# Designing a nanobody against the LexA DNA-binding domain

## The target and its site

The target is a LexA repressor DNA-binding domain-containing protein; LexA is best known as the bacterial repressor that holds DNA-damage response genes in check.

Target sequence: MGKNNREKNPFTRLQGQYLAYIAMYTKLHRRPPAEADLQKFFGVTPPSVHDMILTLEKRGLISRTPGRARAIEVLVPQDQLPALD

The site combines helix residues (Tyr21, Met24, Lys27, Leu28, His29, Lys40, Phe41, Gln78 and Asp79) with a loop running from Leu81 to Asp85. It is a greasy patch edged with charge.

The binder is a nanobody, numbered simply by counting along the chain.

Starting binder sequence: QVQLVESGGGLVQAGGSLRLSCAASGSVSRIYIYGWYRQAPGKERELVAAIRRLRNFTYYADSVKGRFTISRDNAKNTVYLQMNSLKPEDTAVYYCAAYYKNGNDGYWGQGTQVTVSS

Predicted starting complex, target first:
């Protein structure tokens, strides 16, 4: 089984919103967001953002360089990301 | 490809208002998001506001929140920046940009000067 795994949604709704925002932020600012930019946009605490970033990394949806700010890259093609709400 | 033409800049006293327009032509149906940017002398170009072409999403830089309003008229393929309560710090060349969903390169206008005197 698993023949159509590209048709399954590989991320939750909230994860998709994070990915969409990271991609759009990078487009608009020509650099990735810092975690503080995500805290501000989503209205959540620093630990909540950090936990989400680690989850996205663990699931292979982003890459990051530990210890470096603004070192997030979305690995999902932009045409497969949901619209940002 | 997209062509963008800004208008509406000028000289205004502090506390005044200006409305910038950006008319888009060419392959406008593929535009995902518009942005207004500004570049003051000796500073880097910064994003001021952005609006999705087909959704109600807007973004504002902290320095302009509550004073500037971005809007669009898709029938005219035009995006606007209403600038109220202008401060000398808002003096800059203002640029309109448009982006497709895919890719990070944008299309840019030539800019319009806004000068706020005190």
């Amino acid at each position: 089984m698993g023949k159509n795994n590209r048709e399954k949604n590989p991320f939750t709704r909230l994860q998709g919103q994070y990915l969409a925002y990271i991609a759009m932020y990078t487009k608009l600012h020509r650099r990735p967001p810092a975690e503080a930019d995500l805290q501000k946009f989503f209205g959540v605490t620093p630990p909540s953002v950090h936990d989400m970033i680690l989850t996205l990394e663990k699931r292979g949806l982003i890459s990051r360089t530990p210890g470096r700010a603004r070192a997030i890259e979305v690995l999902v093609p932009q045409d497969q990301l949901p619209a940002l709400d | 490809q997209v062509q963008l033409v800004e208008s509406g800049g000028g000289l205004v006293q502090a506390g005044g208002s200006l409305r910038l327009s950006c008319a888009a032509s060419g392959s406008v149906s593929r535009i995902y998001i518009y942005g207004w940017y500004r570049q003051a002398p000796g500073k880097e170009r910064e994003l001021v506001a952005a609006i999705r072409r087909l959704r109600n999403f807007t973004y504002y830089a902290d320095s302009v929140k509550g004073r500037f309003t971005i809007s669009r008229d898709n029938a005219k393929n035009t995006v606007y920046l209403q600038m109220n309560s202008l401060k000398p710090e808002d003096t800059a060349v203002y640029y309109c940009a448009a982006y497709y969903k895919n890719g990070n390169d944008g299309y840019w206008g030539q800019g319009t000067q806004v000068t706020v005197s005190s």

In the starting model, the binder's Ile33, Leu47, Ala50 and Phe57 cover the greasy patch, with Phe57 reaching the target's Met24, Phe41 and Leu84. The side chain of Tyr37 hydrogen-bonds to the backbone of Leu28, and Asp62 forms a salt bridge with the target's Lys40. CDR3, from Tyr99 to Asn104, lies along Lys27, Gln78, Asp79 and Leu81.

The structures are models, and computation also judged whether each change strengthens, weakens or preserves binding; nothing here was measured. Each trial starts from the best design so far, the template, and a variant replaces it only by ranking better.

## CDR3 along Lys27

Trial 1 puts glutamine in place of Tyr99 and aspartate in place of Asn102. Tyr99 lies against the target's Lys27 and Leu28, while the side chain of Asn102 hydrogen-bonds to the backbone of Asp79. The pair ranks far worse than the template, and the model gives no dependable placement for either new residue. One plausible factor is charge, since Asp102 would bring a second negative group close to the target's Asp79.

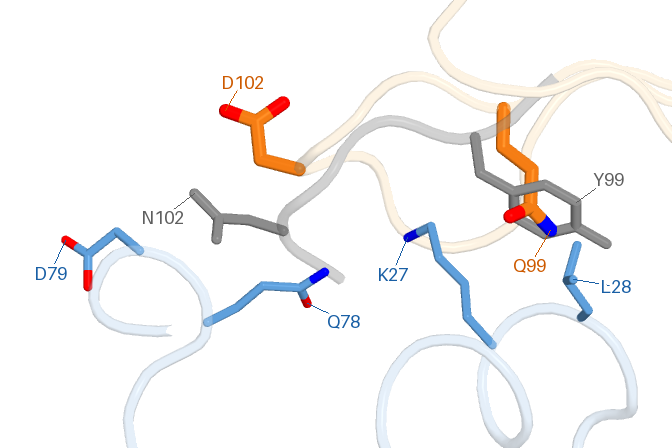
Glutamine in place of Tyr99 and aspartate in place of Asn102, with the old side chains in gray, the new ones in orange and the target's Lys27, Leu28, Gln78 and Asp79 in blue. In every panel, a dashed line is a polar contact in that particular model; the text counts only contacts that most of the models share.

Trial 2 returns to Tyr99, now with histidine, and adds methionine in place of Tyr59, a CDR2 residue that only grazes the target's His29. This variant ranks worse. Met59 gains contact with Tyr21 and Leu28, but His99 keeps only Lys27, and the backbone hydrogen bond from Lys101 to Lys27 disappears. Histidine is smaller and more polar than tyrosine, which may be why it gives up Leu28.

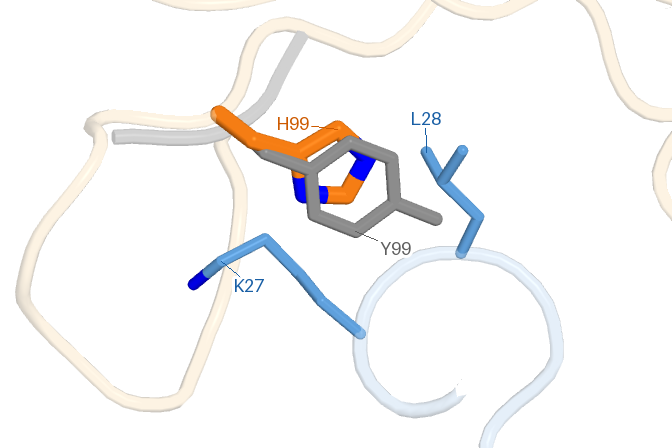
Histidine in place of Tyr99, near the target's Lys27 and Leu28.

In trial 3, threonine replaces Ile33, glycine replaces Asn102 and proline replaces Gly103. Ile33, in CDR1, covers Met24 and Leu28; Asn102 holds the backbone of Asp79; Gly103 makes a backbone hydrogen bond to Lys27. Together the three mutations are predicted to be very harmful, and the modelled pose is too uncertain to read new contacts from. Threonine's polar group probably suits the greasy Met24 and Leu28 less well, though the other two mutations may matter as much.

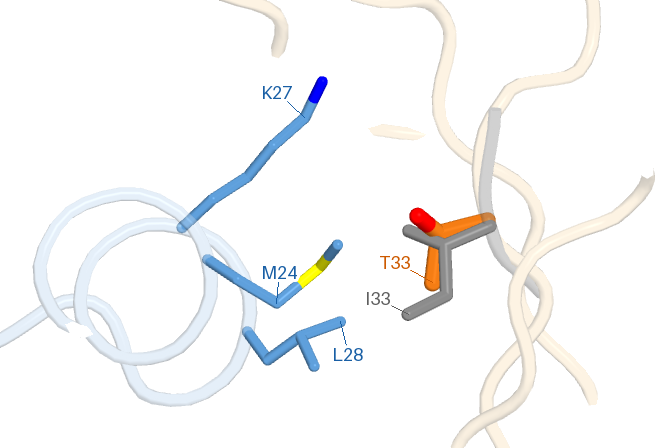
Threonine in place of Ile33, near the target's Met24, Lys27 and Leu28.

Trial 4 rewrites three neighbors, with glycine in place of Tyr99, arginine in place of Tyr100 and tyrosine in place of Lys101. Besides Tyr99's contacts, this stretch supplies backbone hydrogen bonds to Lys27 from both Tyr100 and Lys101, and the Lys101 side chain hydrogen-bonds to the backbone of Leu81. The result ranks far below the template, again without a trustworthy pose. Glycine has no side chain with which to cover Lys27 and Leu28, a likely part of the loss.

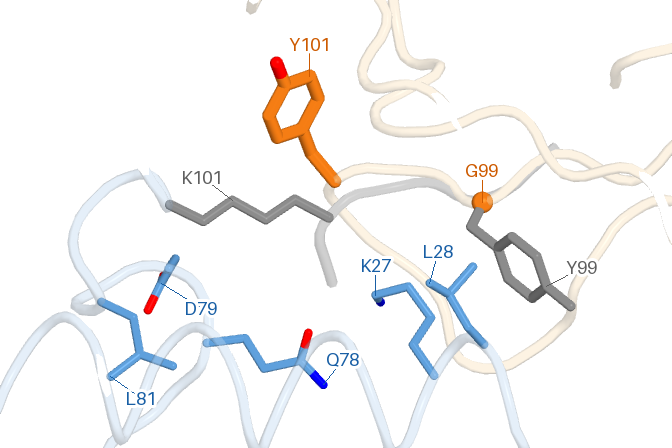
Glycine in place of Tyr99 and tyrosine in place of Lys101, laid onto the earlier design's pose, with the target's Lys27, Leu28, Gln78, Asp79 and Leu81.

## CDR1 and CDR2 on the greasy patch

Trial 5 trims Ile33 to valine and puts aspartate in place of Asn104. Ile33 touches Met24 and Leu28; Asn104 rests on Lys27 and hydrogen-bonds to Gln78. This variant ranks better and becomes the template. Val33 keeps both of its contacts, and Asp104 keeps Gln78 but not Lys27. Elsewhere, the binder's Tyr32 now meets Ala83 and hydrogen-bonds to the backbone of Leu84, which may help, though the trial can't say which mutation brought that about.

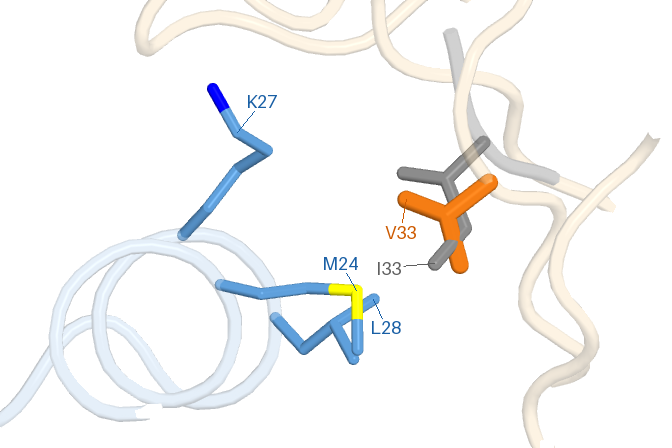
Valine in place of Ile33, near the target's Met24, Lys27 and Leu28.

Trial 6 swaps Tyr32 for glutamate, Phe57 for valine and Asn102 for serine. In the template Tyr32 touches Met24, Ala83 and the backbone of Leu84; Phe57 spans Tyr21, Met24, Phe41 and Leu84; Asn102 rests on Asp79 and hydrogen-bonds to its backbone. The combination is predicted to be severely harmful. Glu32 keeps only Met24, while Val57 and Ser102 make only glancing contacts. The salt bridge from Asp62 to Lys40 also goes, despite new contacts from Arg52 and Gly103. Valine is probably too small to cover what phenylalanine covered.

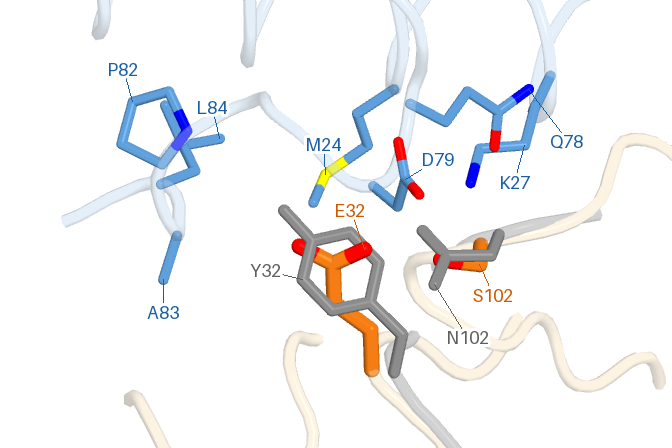
Glutamate in place of Tyr32 and serine in place of Asn102, near the target's Met24, Lys27, Gln78, Asp79, Pro82, Ala83 and Leu84.

Trial 7 places methionine at Val33 and tyrosine at Asn102. Val33 sits on Met24 and Leu28, and Asn102 on Asp79. The design falls far behind the template, with no reliable position for either side chain. Both newcomers are bulkier than the residues they replace, so crowding is a reasonable suspicion, but the model can't confirm it.

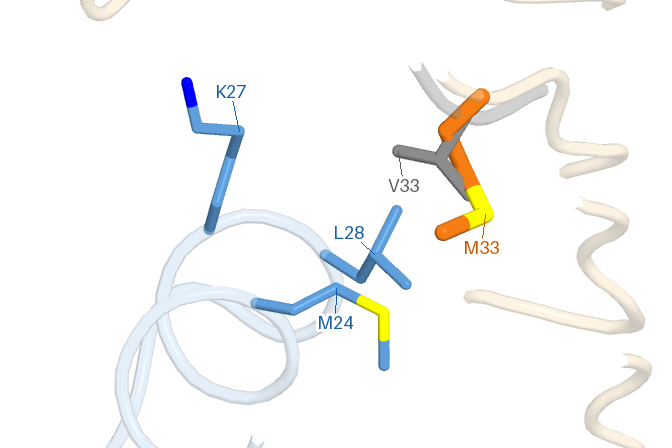
Methionine in place of Val33, near the target's Met24, Lys27 and Leu28.

Trial 8 pairs proline in place of Tyr59, which now rests on His29, with lysine in place of Asp104, which hydrogen-bonds to Gln78. It ranks far worse, and the binding pose is no longer well defined. Lys104 would add positive charge near the target's Lys27, a likely source of repulsion, but the proline could be equally to blame.

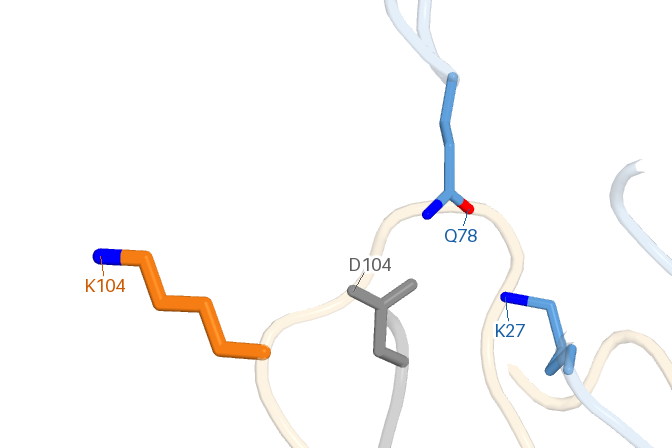
Lysine in place of Asp104, laid onto the earlier design's pose, near the target's Lys27 and Gln78.

Trial 9 puts leucine in place of Phe57, aspartate in place of Tyr59 and alanine in place of Asn102. The old residues cover the greasy patch, His29 and Asp79 respectively. Ranking puts this variant far below the template. Asp59 does gain a hydrogen bond to His29, but Leu57 merely brushes Asp85, and Ala102 has only slight contact with Lys27 and Gln78. Contacts from Tyr32, Val33 and Lys101 thin out too. Leucine is greasy but lacks the broad aromatic ring, which may explain part of the drop.

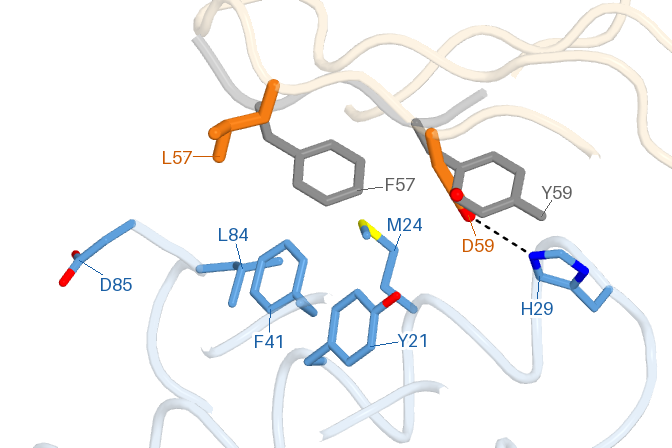
Leucine in place of Phe57 and aspartate in place of Tyr59, near the target's Tyr21, Met24, His29, Phe41, Leu84 and Asp85.

## The CDR3 tip

Trial 10 puts threonine in place of Lys101 and glutamate in place of Asp105. Lys101 makes a backbone hydrogen bond to Lys27, and its side chain hydrogen-bonds to the backbones of Gln78 and Leu81; Asp105 only skims the target's Arg30. The pair is predicted to be very harmful. Thr101 keeps just the backbone bond, Glu105 touches no more than Asp105 did, and Tyr32 loses Ala83 and Leu84. Threonine is much shorter than lysine, which likely explains the missing side-chain bonds.

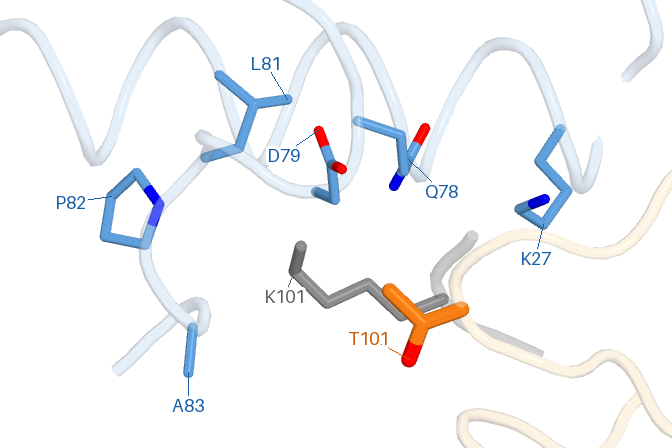
Threonine in place of Lys101, near the target's Lys27, Gln78, Asp79, Leu81, Pro82 and Ala83.

In trial 11, leucine replaces Gly103 and asparagine replaces Asp104. Gly103 offers a backbone hydrogen bond to Lys27, and Asp104 hydrogen-bonds to Gln78. This variant ranks better, so it is the new template. Leu103 and Asn104 make the same contacts as their predecessors, so the contacts don't explain the gain.

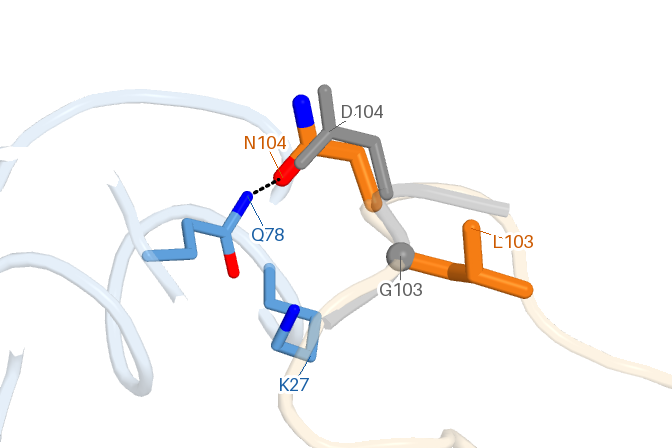
Leucine in place of Gly103 and asparagine in place of Asp104, near the target's Lys27 and Gln78.

Trial 12 makes two conservative-looking mutations, phenylalanine in place of Tyr99 and glutamine in place of Asn102. Tyr99 covers Lys27 and Leu28, and Asn102 rests on Asp79. Even so, the variant ranks far worse. Phe99 and Gln102 touch the same target residues as before, so the contacts leave this large drop unexplained.

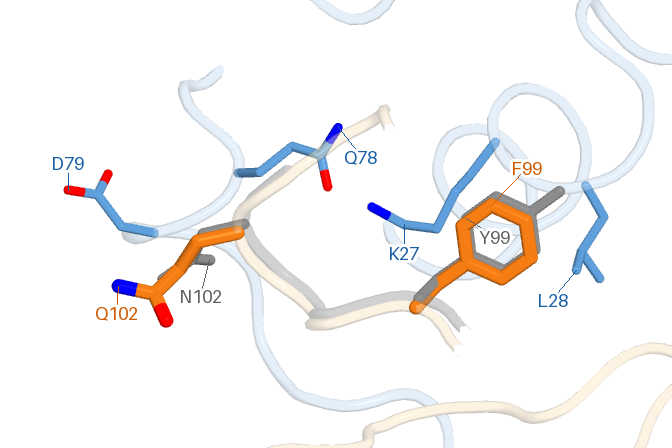
Phenylalanine in place of Tyr99 and glutamine in place of Asn102, near the target's Lys27, Leu28, Gln78 and Asp79.

Trial 13 sets leucine at Tyr32, methionine at Tyr99 and serine at Lys101. These residues reach, in turn, Met24 with Ala83 and Leu84; Lys27 with Leu28; and Lys27 with Gln78 and Leu81. The outcome is again a far lower rank, with no pose firm enough to interpret. Serine is too short to stand in for lysine's long side chain, one probable loss among three.

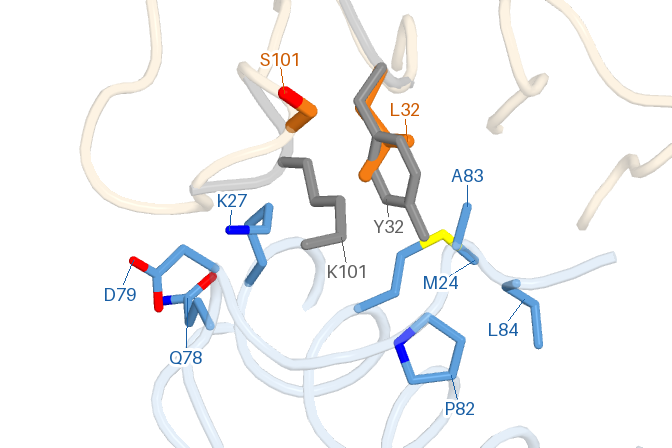
Serine in place of Lys101 and leucine in place of Tyr32, laid onto the earlier design's pose, with the target's Met24, Lys27, Gln78, Asp79, Pro82, Ala83 and Leu84.

## CDR2 and the loop at Leu84

Trial 14 puts serine in place of Arg52, tyrosine in place of Phe57 and phenylalanine in place of Leu103. Arg52 hydrogen-bonds to the backbone of Leu84, Phe57 covers Tyr21, Met24, Phe41 and Leu84, and Leu103 bonds to Lys27 through its backbone. The trio ranks better and is carried forward as the template. Ser52 has no lasting contact, Tyr57 exchanges Tyr21 for Leu28, and Phe103 keeps the backbone bond. Meanwhile the binder's Arg55 reaches Leu84 and forms a salt bridge with Asp85. That pairing of opposite charges may contribute, but no single mutation can be credited.

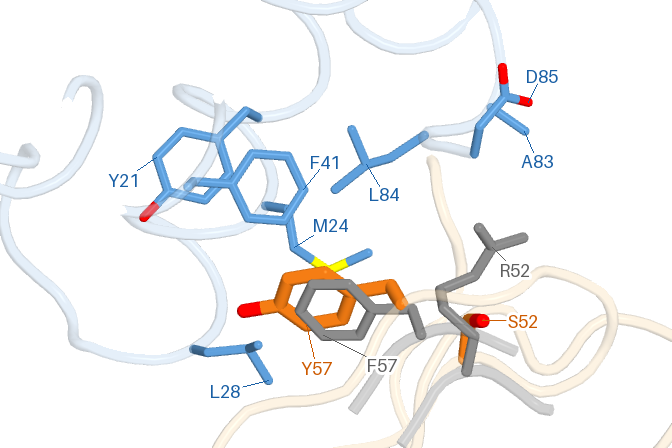
Tyrosine in place of Phe57 and serine in place of Arg52, near the target's Tyr21, Met24, Leu28, Phe41, Ala83, Leu84 and Asp85.

Trial 15 exchanges Tyr32 for asparagine and Asn102 for aspartate. Tyr32 meets Met24, Ala83 and the backbone of Leu84; Asn102 rests on Asp79 and bonds to its backbone. Together they are predicted to be strongly harmful. Asn32 barely reaches Met24, and Asp102 stays against Asp79 without the hydrogen bond. Two negative charges side by side probably repel.

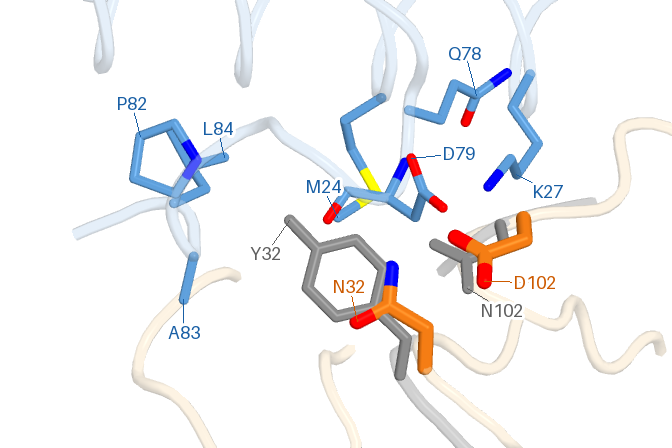
Asparagine in place of Tyr32 and aspartate in place of Asn102, near the target's Met24, Lys27, Gln78, Asp79, Pro82, Ala83 and Leu84.

Trial 16 tests tyrosine in place of Lys101 with alanine in place of Asn104. Lys101 bonds to Lys27, Gln78 and Leu81, and Asn104 to Gln78. The variant ranks far worse, and the whole binder shifts on the target. Tyr101 now rests on Ala83, and Ala104 has only faint contact with Lys27 and Gln78. Alanine can't form asparagine's side-chain hydrogen bond, which likely adds to the loss.

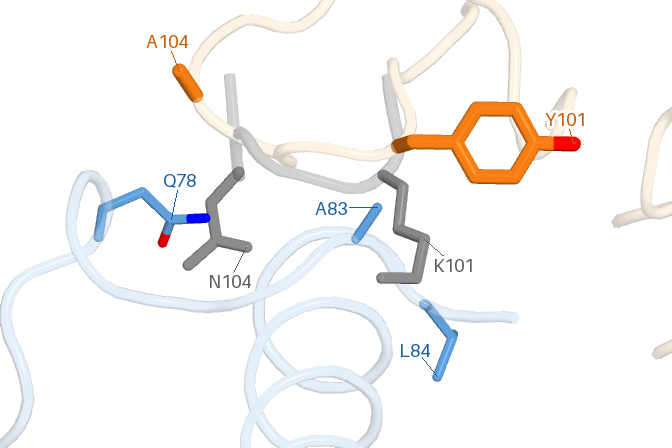
Tyrosine in place of Lys101 and alanine in place of Asn104, with the old binder laid onto the new pose, near the target's Gln78, Ala83 and Leu84.

Trial 17 keeps tyrosine in place of Lys101 but joins it to serine in place of Arg55, which touches Ala83 and Leu84 and holds Asp85 in a salt bridge. Once more the rank is far below the template's. Tyr101 lies against Gln78 without lysine's hydrogen bonds, and Ser55 bonds to the backbone of Leu84. Serine carries no charge, so the salt bridge to Asp85 is gone, a likely cost.

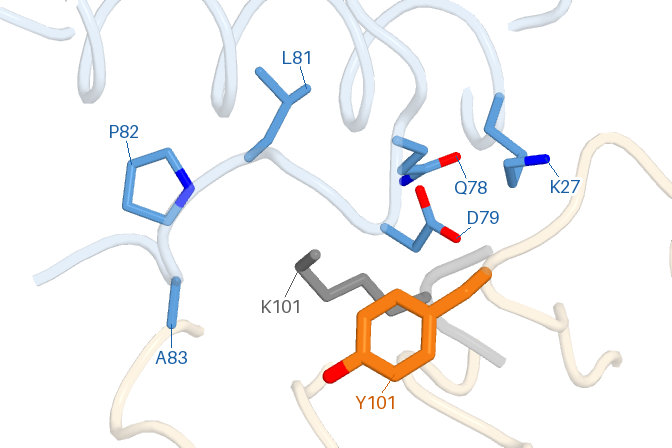
Tyrosine in place of Lys101, near the target's Lys27, Gln78, Asp79, Leu81, Pro82 and Ala83.

## CDR3 from end to end

Trial 18 puts lysine in place of Tyr99 and serine in place of Phe103. Tyr99 covers Lys27 and Leu28, and Phe103 makes its backbone hydrogen bond to Lys27. The change is predicted to be very harmful. Lys99 hardly meets its old partners, Ser103 has no stable contact, and Lys101 and Asn104 both lose their bonds to Gln78. Lysine facing the target's Lys27 sets like charges together, a probable reason for the poor fit.

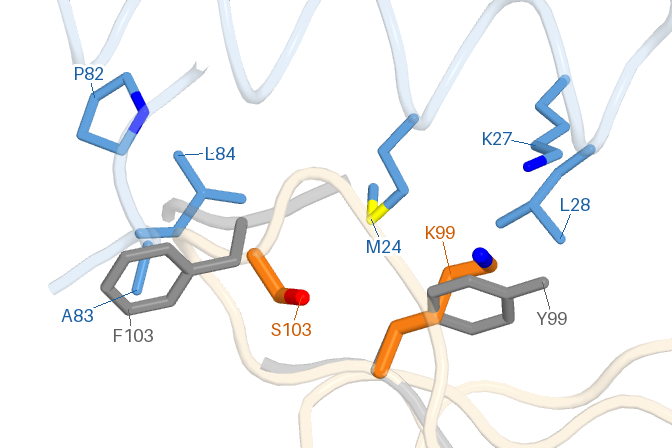
Lysine in place of Tyr99 and serine in place of Phe103, with the old binder laid onto the new pose, near the target's Met24, Lys27, Leu28, Pro82, Ala83 and Leu84.

Trial 19 combines tyrosine in place of Asn102 with threonine in place of Asn104. Asn102 serves Asp79, and Asn104 hydrogen-bonds to Gln78. The variant ranks far worse, leaving the template unchanged. Tyr102 only skims Gln78, and Thr104 makes a backbone hydrogen bond to Lys27 instead of holding Gln78. Tyrosine's bulk may keep it from settling where asparagine did.

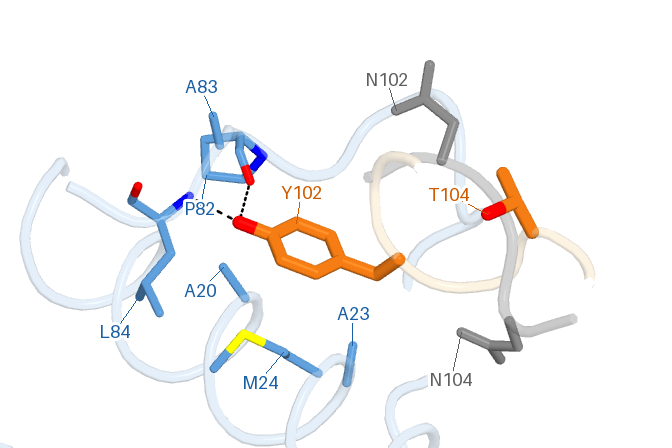
Tyrosine in place of Asn102 and threonine in place of Asn104, with the old binder laid onto the new pose, near the target's Ala20, Ala23, Met24, Pro82, Ala83 and Leu84.

## The best design

The best design is the one from trial 14, predicted to be far better than the start. It differs at four positions: Val33, Ser52, Tyr57 and Phe103. Position 104 is asparagine again, as it was at the beginning.

Final binder sequence: QVQLVESGGGLVQAGGSLRLSCAASGSVSRIYVYGWYRQAPGKERELVAAISRLRNYTYYADSVKGRFTISRDNAKNTVYLQMNSLKPEDTAVYYCAAYYKNFNDGYWGQGTQVTVSS

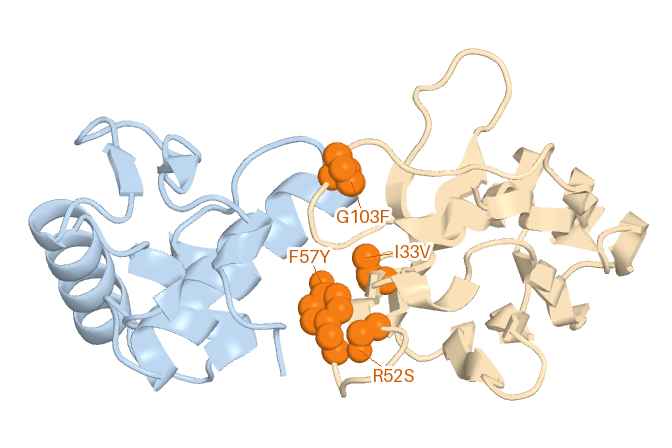
The whole final complex, with the target in pale blue, the binder in pale orange and the side chains that differ from the start as orange spheres.

## What this target wants from a binder

Every trial changed at least two residues, so these lessons are what the predictions favor, not isolated effects.

The greasy patch around Met24, Leu28, Phe41 and Leu84 favors a broad aromatic at position 57, where phenylalanine and tyrosine both appear in leading designs, while valine and leucine lose most of the contact. Position 33 favors a compact aliphatic side chain, isoleucine or valine; threonine and methionine appear only in variants that fell far behind. Tyrosine at 32 links Met24 to the Ala83 and Leu84 loop, and none of its replacements kept that reach.

In CDR3, tyrosine at 99 suits Lys27 and Leu28, and even phenylalanine came with a large, unexplained drop. Lysine at 101 is favored for its bonds to the backbones of Gln78 and Leu81, which tyrosine, threonine and serine don't reproduce. Asparagine at 102 suits Asp79, and every variant that altered it ranked far worse, always with other mutations present. Position 103 is more permissive: glycine, leucine and phenylalanine all keep the backbone bond to Lys27. At 104, asparagine and aspartate both hold Gln78.

Charge matters at the edges. Asp62 pairs with Lys40, and Arg55 with Asp85. The predictions advise against new positive side chains facing Lys27, as at 99 or 104, and against a negative one beside Asp79. Lys65 sits near Lys40 with the same charge, a possible weak spot that no trial examined.